Q: The target is a peptidase C39-like domain-containing protein from Ktedonobacterales.

Target sequence: MHNKQGELVNFGWIYQPLVDVGQSYGIKGHVYKTLSIEDICSLLLTGALVIASVSDEIGERNGTPITHKGGHVVLVHGFEWSHQECQTLLIHNSSGRFPELQENAVIPYDRFAAAFAGRGFAFWSVGKNDRSG

Starting minibinder: MKESEKKYLKRRLEYLKNLREVAKEILKKLEEKLKKSGEDDEELEIAAKQLKDFDKMLYWSIKRVEKALEES

In silico complex, binder last:
């Protein structure tokens, strides 16, 4: 059975409804049609929750080839920064092949970059107080 | 931990829980559509699975915040 572009399903059924319904819960959201990994890190520092479009291949062991970008979503909850460079992204990936690739999977920057479609979503609570504390 | 950090984590916990309620509300609507169609609506099945996956990932985020609050 032909798999429809994962990007269509991601954008059509999850993202806009999350934004629309989220408003009644005091949640703002934004769909990013163009998003860099550096943008993800900046958003995380502001307290946003970031959902990134990546190949589901990111859930395979490191070293397994990444052959395409996008088609699946993961929650990016952190990153490890060393000497002004992002080294890893910390993700939750319900499709990971093994437990260590599911909750708080540690993904090398280059592997994330190979899988990342450059699109995603950010959500945060309404109000500017997220920074205060 | 600092009181300001604890306050931030408690607000984040509330926010994550609210986002799960949003996901559950949307998932309920999708599952009702799937039940009525009774058929192979592949787009709706994929969307429902993605919302379940999203909810699971939010659960993991919640548990990490709860652990951080417990270890203060």
């Amino acid at each position: 059975m032909h798999n429809k572009q994962g990007e269509l399903v991601n954008f059509g059924w999850i993202y806009q409804p999350l934004v629309d319904v989220g408003q009644s819960y005091g949640i703002k959201g934004h769909v990013y049609k163009t998003l860099s990994i550096e943008d993800i890190c900046s958003l995380l520092l502001t307290g946003a929750l970031v959902i990134a479009s990546v190949s589901d291949e990111i859930g395979e062991r490191n070293g397994t080839p990444i052959t395409h970008k996008g088609g699946h979503v993961v929650l990016v909850h952190g990153f490890e920064w060393s000497h002004q460079e992002c080294q890893t992204l910390l993700i939750h990936n319900s499709s990971g092949r093994f437990p260590e690739l599911q909750e708080n999977a540690v993904i090398p920057y280059d592997r994330f970059a190979a899988a990342f479609a450059g699109r995603g979503f950010a959500f945060w609570s309404v109000g500017k107080n997220d920074r205060s504390g | 931990m600092k009181e300001s950090e604890k306050k931030y984590l408690k607000r984040r916990l509330e926010y994550l829980k609210n986002l799960r309620e949003v996901a559950k509300e949307i998932l309920k609507k999708l599952e009702e559509k799937l039940k009525k169609s009774g058929e192979d609506d592949e787009e709706l099945e994929i969307a429902a699975k993605q919302l379940k996956d999203f909810d699971k990932m939010l659960y993991w985020s919640i548990k990490r915040v709860e652990k951080a609050l417990e270890e203060s």

How does this design sit?

A: Its first helix lies against target residues including Leu18, Tyr25, Ile27 and Phe123. Its second runs from target Trp13 and Ile14 across a hydrophobic strand surface to His92 and nearby polar loops. The structures, and every verdict on whether binding rises, falls or holds, are computed rather than measured.

Q: What does the binder mutation p.Leu51Tyr do?

A: Leu51, in the second helix, touches target Ile14. With tyrosine, computed binding goes up, making this the running best. The ring reaches target Leu18 as well, and the residue hydrogen-bonds to the Ile14 backbone. Broader hydrophobic contact with a polar anchor probably explains the gain.

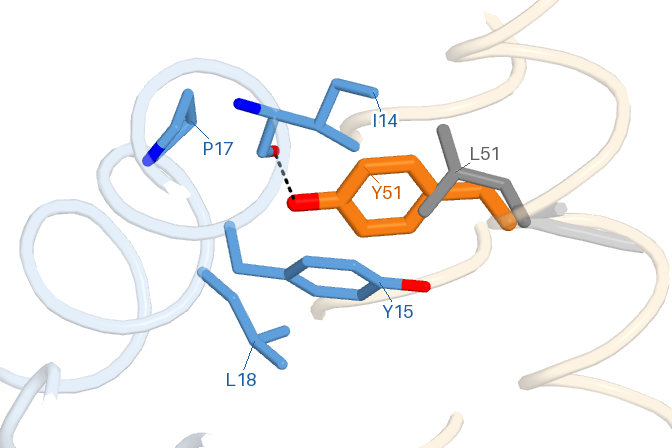
Mutation p.Leu51Tyr near target Ile14 and Leu18, with the old side chain gray, the new one orange and target residues blue. Here and below, any dashes link polar atoms that lie close in one sampled model; the text counts only contacts that most of the models share.

Q: And p.Val22Trp?

A: Val22, in the first helix, sits against target Leu18, Val21, Gly22 and Tyr25. The variant is a poorer predicted binder. Tryptophan adds target Ile27, but binder Asn18 loses target Tyr25, suggesting that the bulk disturbs its surroundings.

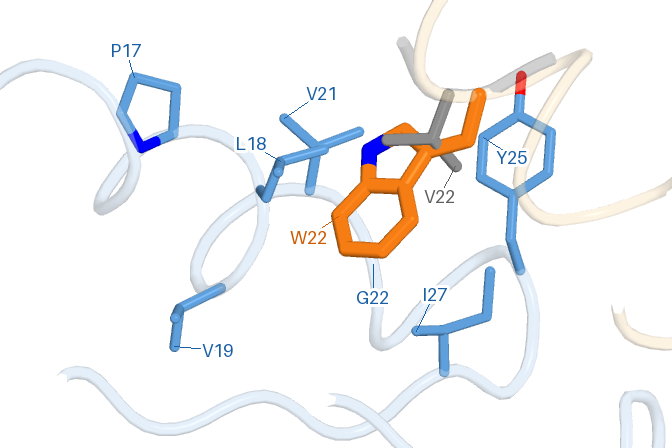
Mutation p.Val22Trp beside target Leu18, Gly22, Tyr25 and Ile27.

Q: What about p.Leu19Phe with p.Asp53Asn?

A: First-helix Leu19 contacts target Leu18 and Ile27; second-helix Asp53 hydrogen-bonds to target Ser94. The modelled interaction gets much weaker. Phenylalanine trades target Leu18 for Leu49 and Phe123, while asparagine keeps the bond. These contacts don't explain so large a drop, and neither mutation can be singled out.

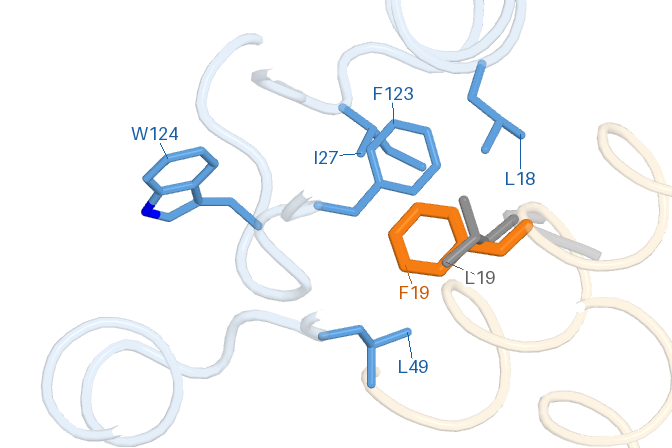
Mutation p.Leu19Phe among target Leu18, Ile27, Leu49 and Phe123.

Q: How do p.Tyr15Leu and p.Asp53Lys fare?

A: Binder Tyr15, in the first helix, touches target Ile27, Leu49 and Phe123 through Ser125, bonding to the Phe123 backbone; Asp53 bonds to target Ser94. This variant is superior by the score and becomes the running best. Leucine keeps the hydrophobic partners, lysine hydrogen-bonds to target Ser95, and binder Tyr8 and Arg12 gain bonds to the target backbone. The smaller leucine may let the helix settle, though either mutation could be responsible.

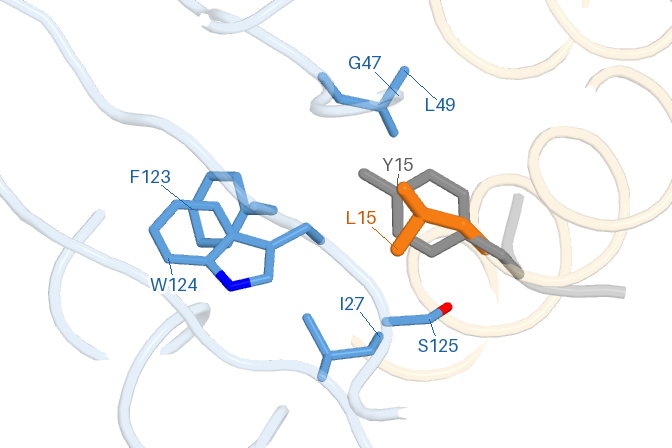
Mutation p.Tyr15Leu against target Ile27, Leu49, Phe123 and Trp124.

Q: What happens with p.Glu42Gly?

A: Glu42, early in the second helix, touches target Asn3 and bonds to the backbone of target Lys4. Computed binding is about unchanged, so the running best stays. Glycine makes no lasting contact, implying that those interactions contribute little.

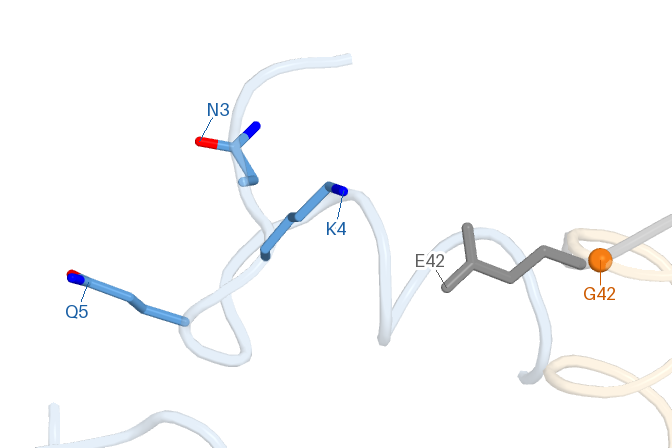
Mutation p.Glu42Gly near target Asn3, Lys4 and Gln5.

Q: And p.Leu15Tyr with p.Ser61Asn?

A: Leu15 rests on target Ile27, Leu49, Phe123 and Trp124; second-helix Ser61 only grazes target Leu75, His77 and His92. The pair is far inferior by the score. Tyrosine regains its Phe123 backbone bond and asparagine bonds to His92, but binder Tyr8 and Arg12 lose their recently gained bonds. That fits a preference for leucine at 15, without clearing asparagine of blame.

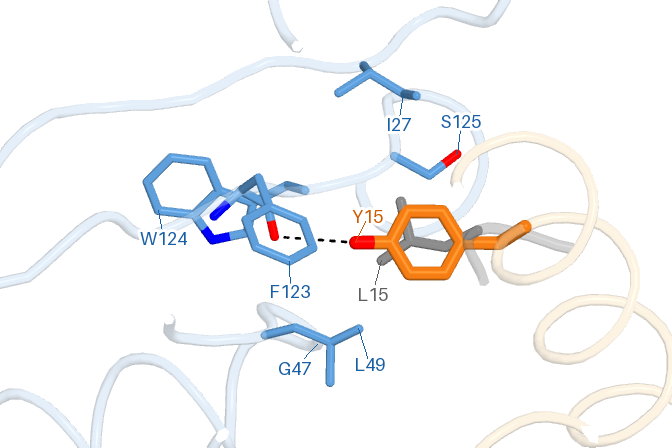
Mutation p.Leu15Tyr beside target Leu49, Phe123, Trp124 and Ser125.

Q: What does p.Leu58Tyr do?

A: Leu58, in the second helix, just brushes target Leu49 and Leu75. Computed binding goes down. Tyrosine rests on Leu75, but binder Arg12 and Gln50 lose hydrogen bonds to the target, so accommodating the ring may shift the binder.

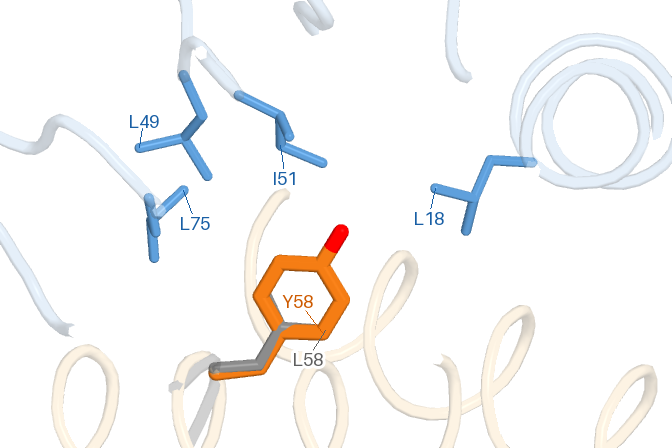
Mutation p.Leu58Tyr near target Leu49, Ile51 and Leu75.

Q: How about p.Tyr51Glu?

A: Tyr51 contacts target Ile14, Tyr15 and Leu18 and bonds to the Ile14 backbone. The modelled interaction gets weaker. Glutamate hardly reaches Ile14, and its charge probably suits this hydrophobic patch poorly.

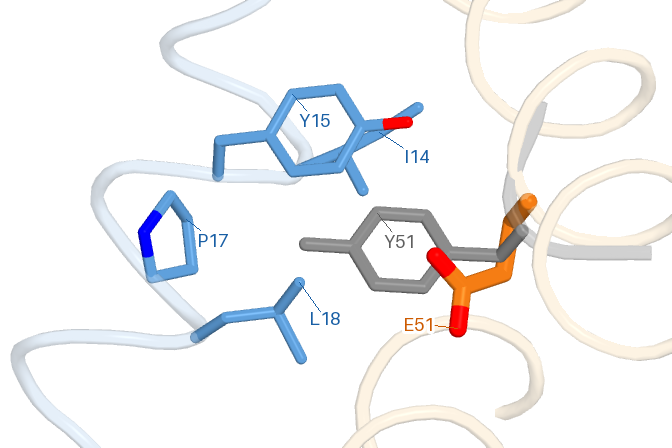
Mutation p.Tyr51Glu beside target Ile14, Tyr15 and Leu18.

Q: And p.Glu42Tyr together with p.Ser61Leu?

A: Glu42 meets target Asn3 and Lys4, while Ser61 skims target Leu75, His77 and His92. The result is a poorer predicted binder. Tyrosine finds no steady partner; leucine lies against Leu75 and His77, and binder Leu15 loses target Leu49. Hydrophobic contact alone may not suffice at 61, but the mutations aren't separated.

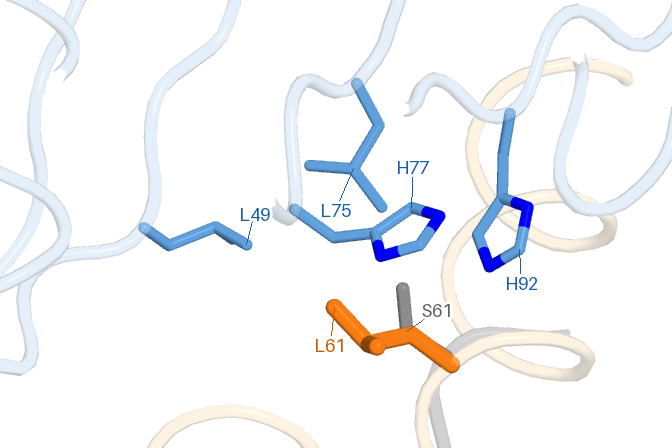
Mutation p.Ser61Leu near target Leu75, His77 and His92.

Q: What comes of p.Phe54Trp?

A: Phe54, midway along the second helix, nestles against target Tyr15, Leu18 and Ile51. Tryptophan is inferior by the score. It gains target Val73 and Leu75 but gives up Leu18, and binder Gln50 and Tyr51 lose interactions with target Tyr15. The larger ring may displace its neighbors.

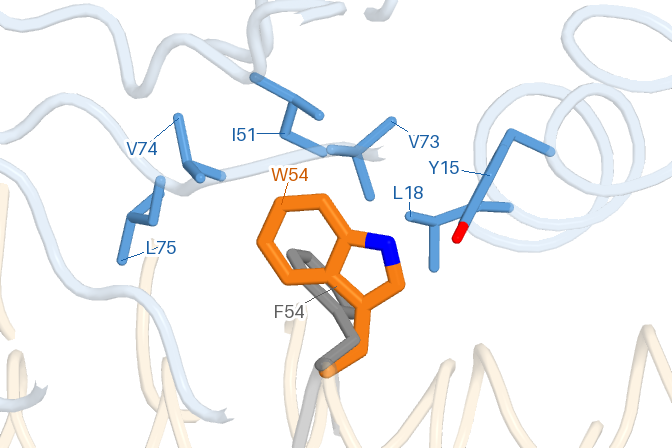
Mutation p.Phe54Trp among target Tyr15, Leu18, Ile51 and Leu75.

Q: What about p.Ser61Glu?

A: Ser61 sits at the edge of contact with target Leu75, His77 and His92. The modelled interaction gets stronger, and this becomes the running best. Glutamate lies against those residues and hydrogen-bonds to His92. Binder Lys63 also gains a salt bridge to target Glu103, and Arg64 a hydrogen bond to target His77. Reach combined with a hydrogen-bond acceptor probably suits this histidine-lined site.

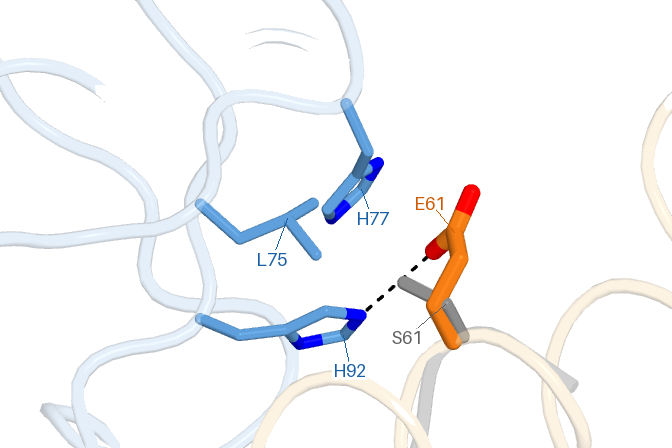
Mutation p.Ser61Glu beside target Leu75, His77 and His92.

Q: How do p.Met57Asn and p.Lys63Arg compare?

A: In the second helix, Met57 touches target Val73, Val74, Leu75 and His92, and Lys63 pairs with target Glu103. The variant is about level by the score and isn't kept. Arginine preserves the salt bridge, while asparagine bonds to the backbone of target His92 and Ser94, perhaps offsetting lost hydrophobic contact.

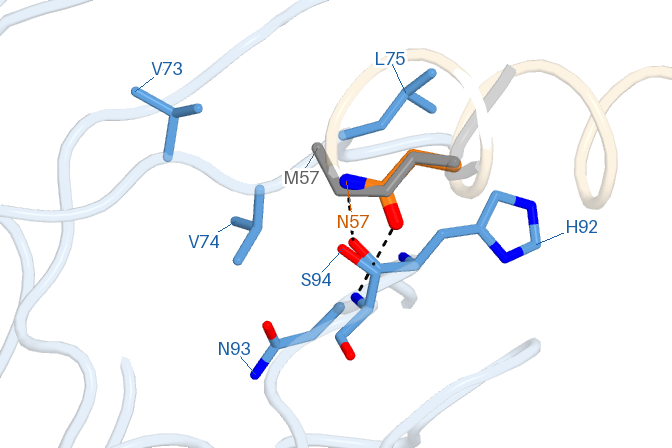
Mutation p.Met57Asn near target Val73, Leu75, His92 and Ser94.

Q: And p.Trp60Phe?

A: Second-helix Trp60 covers target His92, Asn93, Ser94, Gln102 and Glu103. Computed binding holds roughly steady, and tryptophan stays. Phenylalanine retains His92, Gln102 and Glu103, so a smaller aromatic ring seems sufficient.

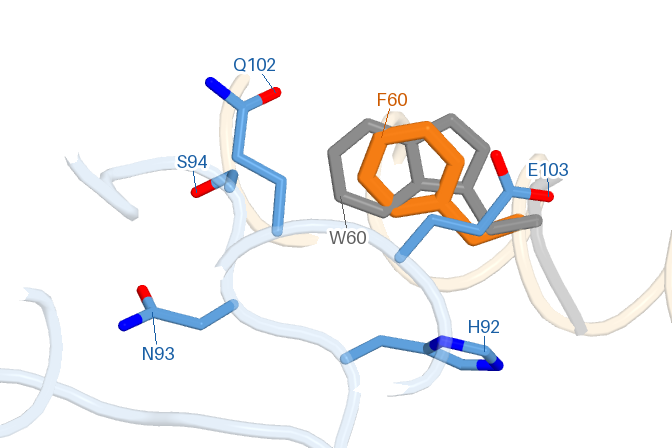
Mutation p.Trp60Phe against target His92, Gln102 and Glu103.

Q: What happens with p.Glu61Ala and p.Arg64His?

A: Glu61 bonds to target His92, and Arg64, a helical turn along, to target His77. Computed binding goes down. Alanine scarcely touches the target, histidine contacts target Asn104 instead, and binder Lys63 loses its salt bridge. Dismantling this polar network is the likely cause, with each mutation's share unknown.

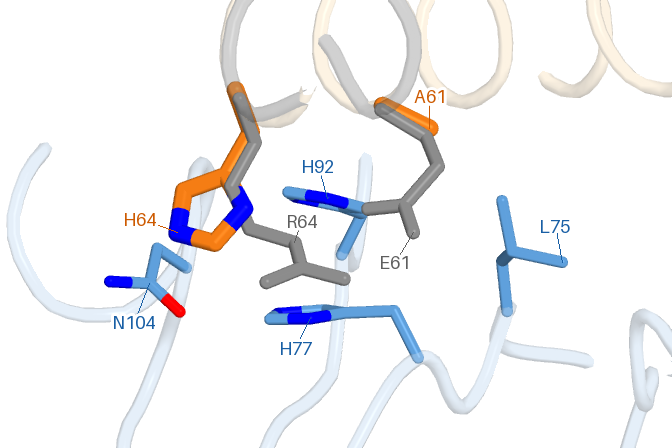
Mutations p.Glu61Ala and p.Arg64His near target His77, His92 and Asn104.

Q: What about p.Lys56Thr with p.Lys63Arg?

A: Second-helix Lys56 grazes target Ser94, and Lys63 pairs with target Glu103. This is a comparable predicted binder, so neither is carried forward. Threonine rests on Ser94 and arginine keeps the bridge, suggesting that either positive side chain serves at 63.

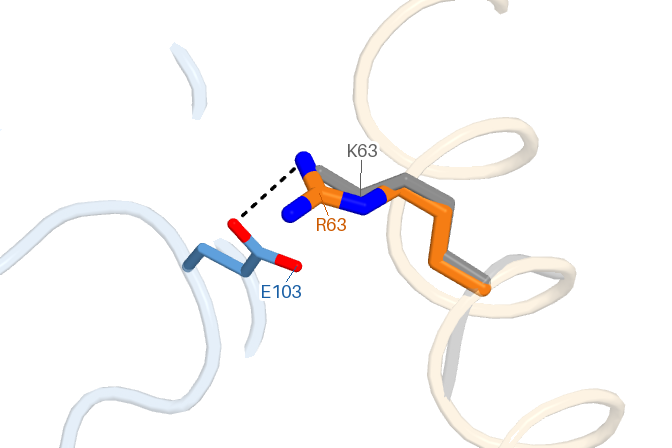
Mutation p.Lys63Arg beside target Glu103.

Q: And p.Glu5Met?

A: Glu5, early in the first helix, has no stable target contact. The modelled interaction stays much the same, and glutamate remains. Methionine finds no partner either, presumably because it lies too far away.

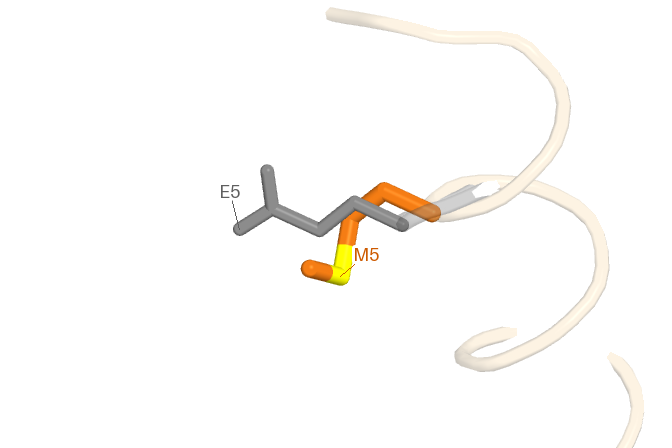
Mutation p.Glu5Met, with no target residue close enough to draw.

Q: How do p.Glu21Gln and p.Glu25Ala fare?

A: Both first-helix glutamates face target Tyr25: Glu21 brushes it and Glu25 hydrogen-bonds to it. Computed binding changes little, leaving the running best in place. Glutamine leans on the tyrosine, while alanine loses contact. The bond may be dispensable, or the new contact may compensate.

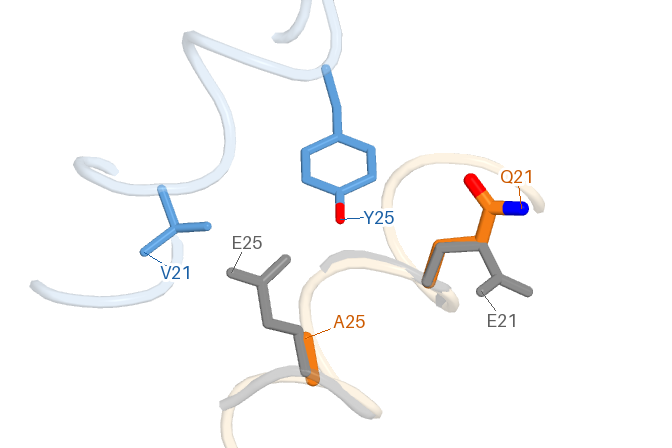
Mutations p.Glu21Gln and p.Glu25Ala near target Val21 and Tyr25.

Q: Which design is best overall?

A: The one carrying p.Tyr15Leu, p.Leu51Tyr, p.Asp53Lys and p.Ser61Glu. It is a far better predicted binder than the start, with a confidently modelled interface.

Final sequence: MKESEKKYLKRRLELLKNLREVAKEILKKLEEKLKKSGEDDEELEIAAKQYKKFDKMLYWEIKRVEKALEES

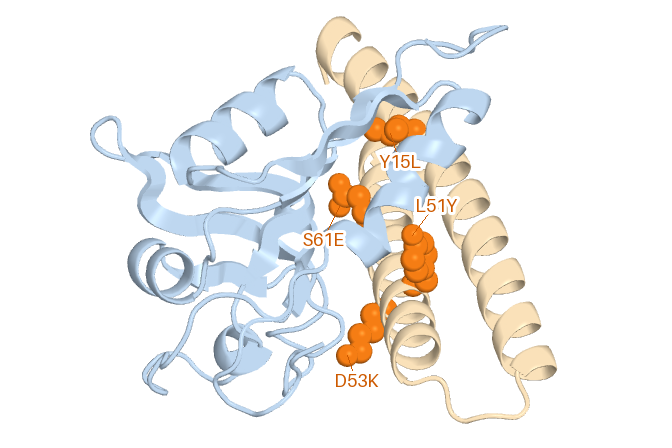
The final complex, with the target pale blue, the binder pale orange and side chains that differ from the start as orange spheres.

Q: What does this target want from a binder?

A: Along the first helix, the predictions favor moderately sized aliphatic side chains: binder Leu15, Leu19 and Val22 against the target surface around Leu18, Ile27 and Phe123. The evidence at 15 and 19 comes only from paired mutations.

Along the second, they favor Tyr51 for packing and a backbone bond at target Ile14, Phe54 against target Leu18 and Ile51, and Glu61 reaching the target histidines, supported by binder Arg64 and a positive residue at 63 facing target Glu103. Binder Lys53 sits by target Ser94, though its own contribution is unresolved. Tryptophan or phenylalanine serves at binder position 60, and positions 5, 21, 25, 42, 56 and 57 show some tolerance.

The predictions disfavor larger rings at binder positions 22, 54 and 58, glutamate at 51, and removal of the polar network around 61 and 64. A new local contact can come at the cost of others along the helices, so the fit of the whole interface matters.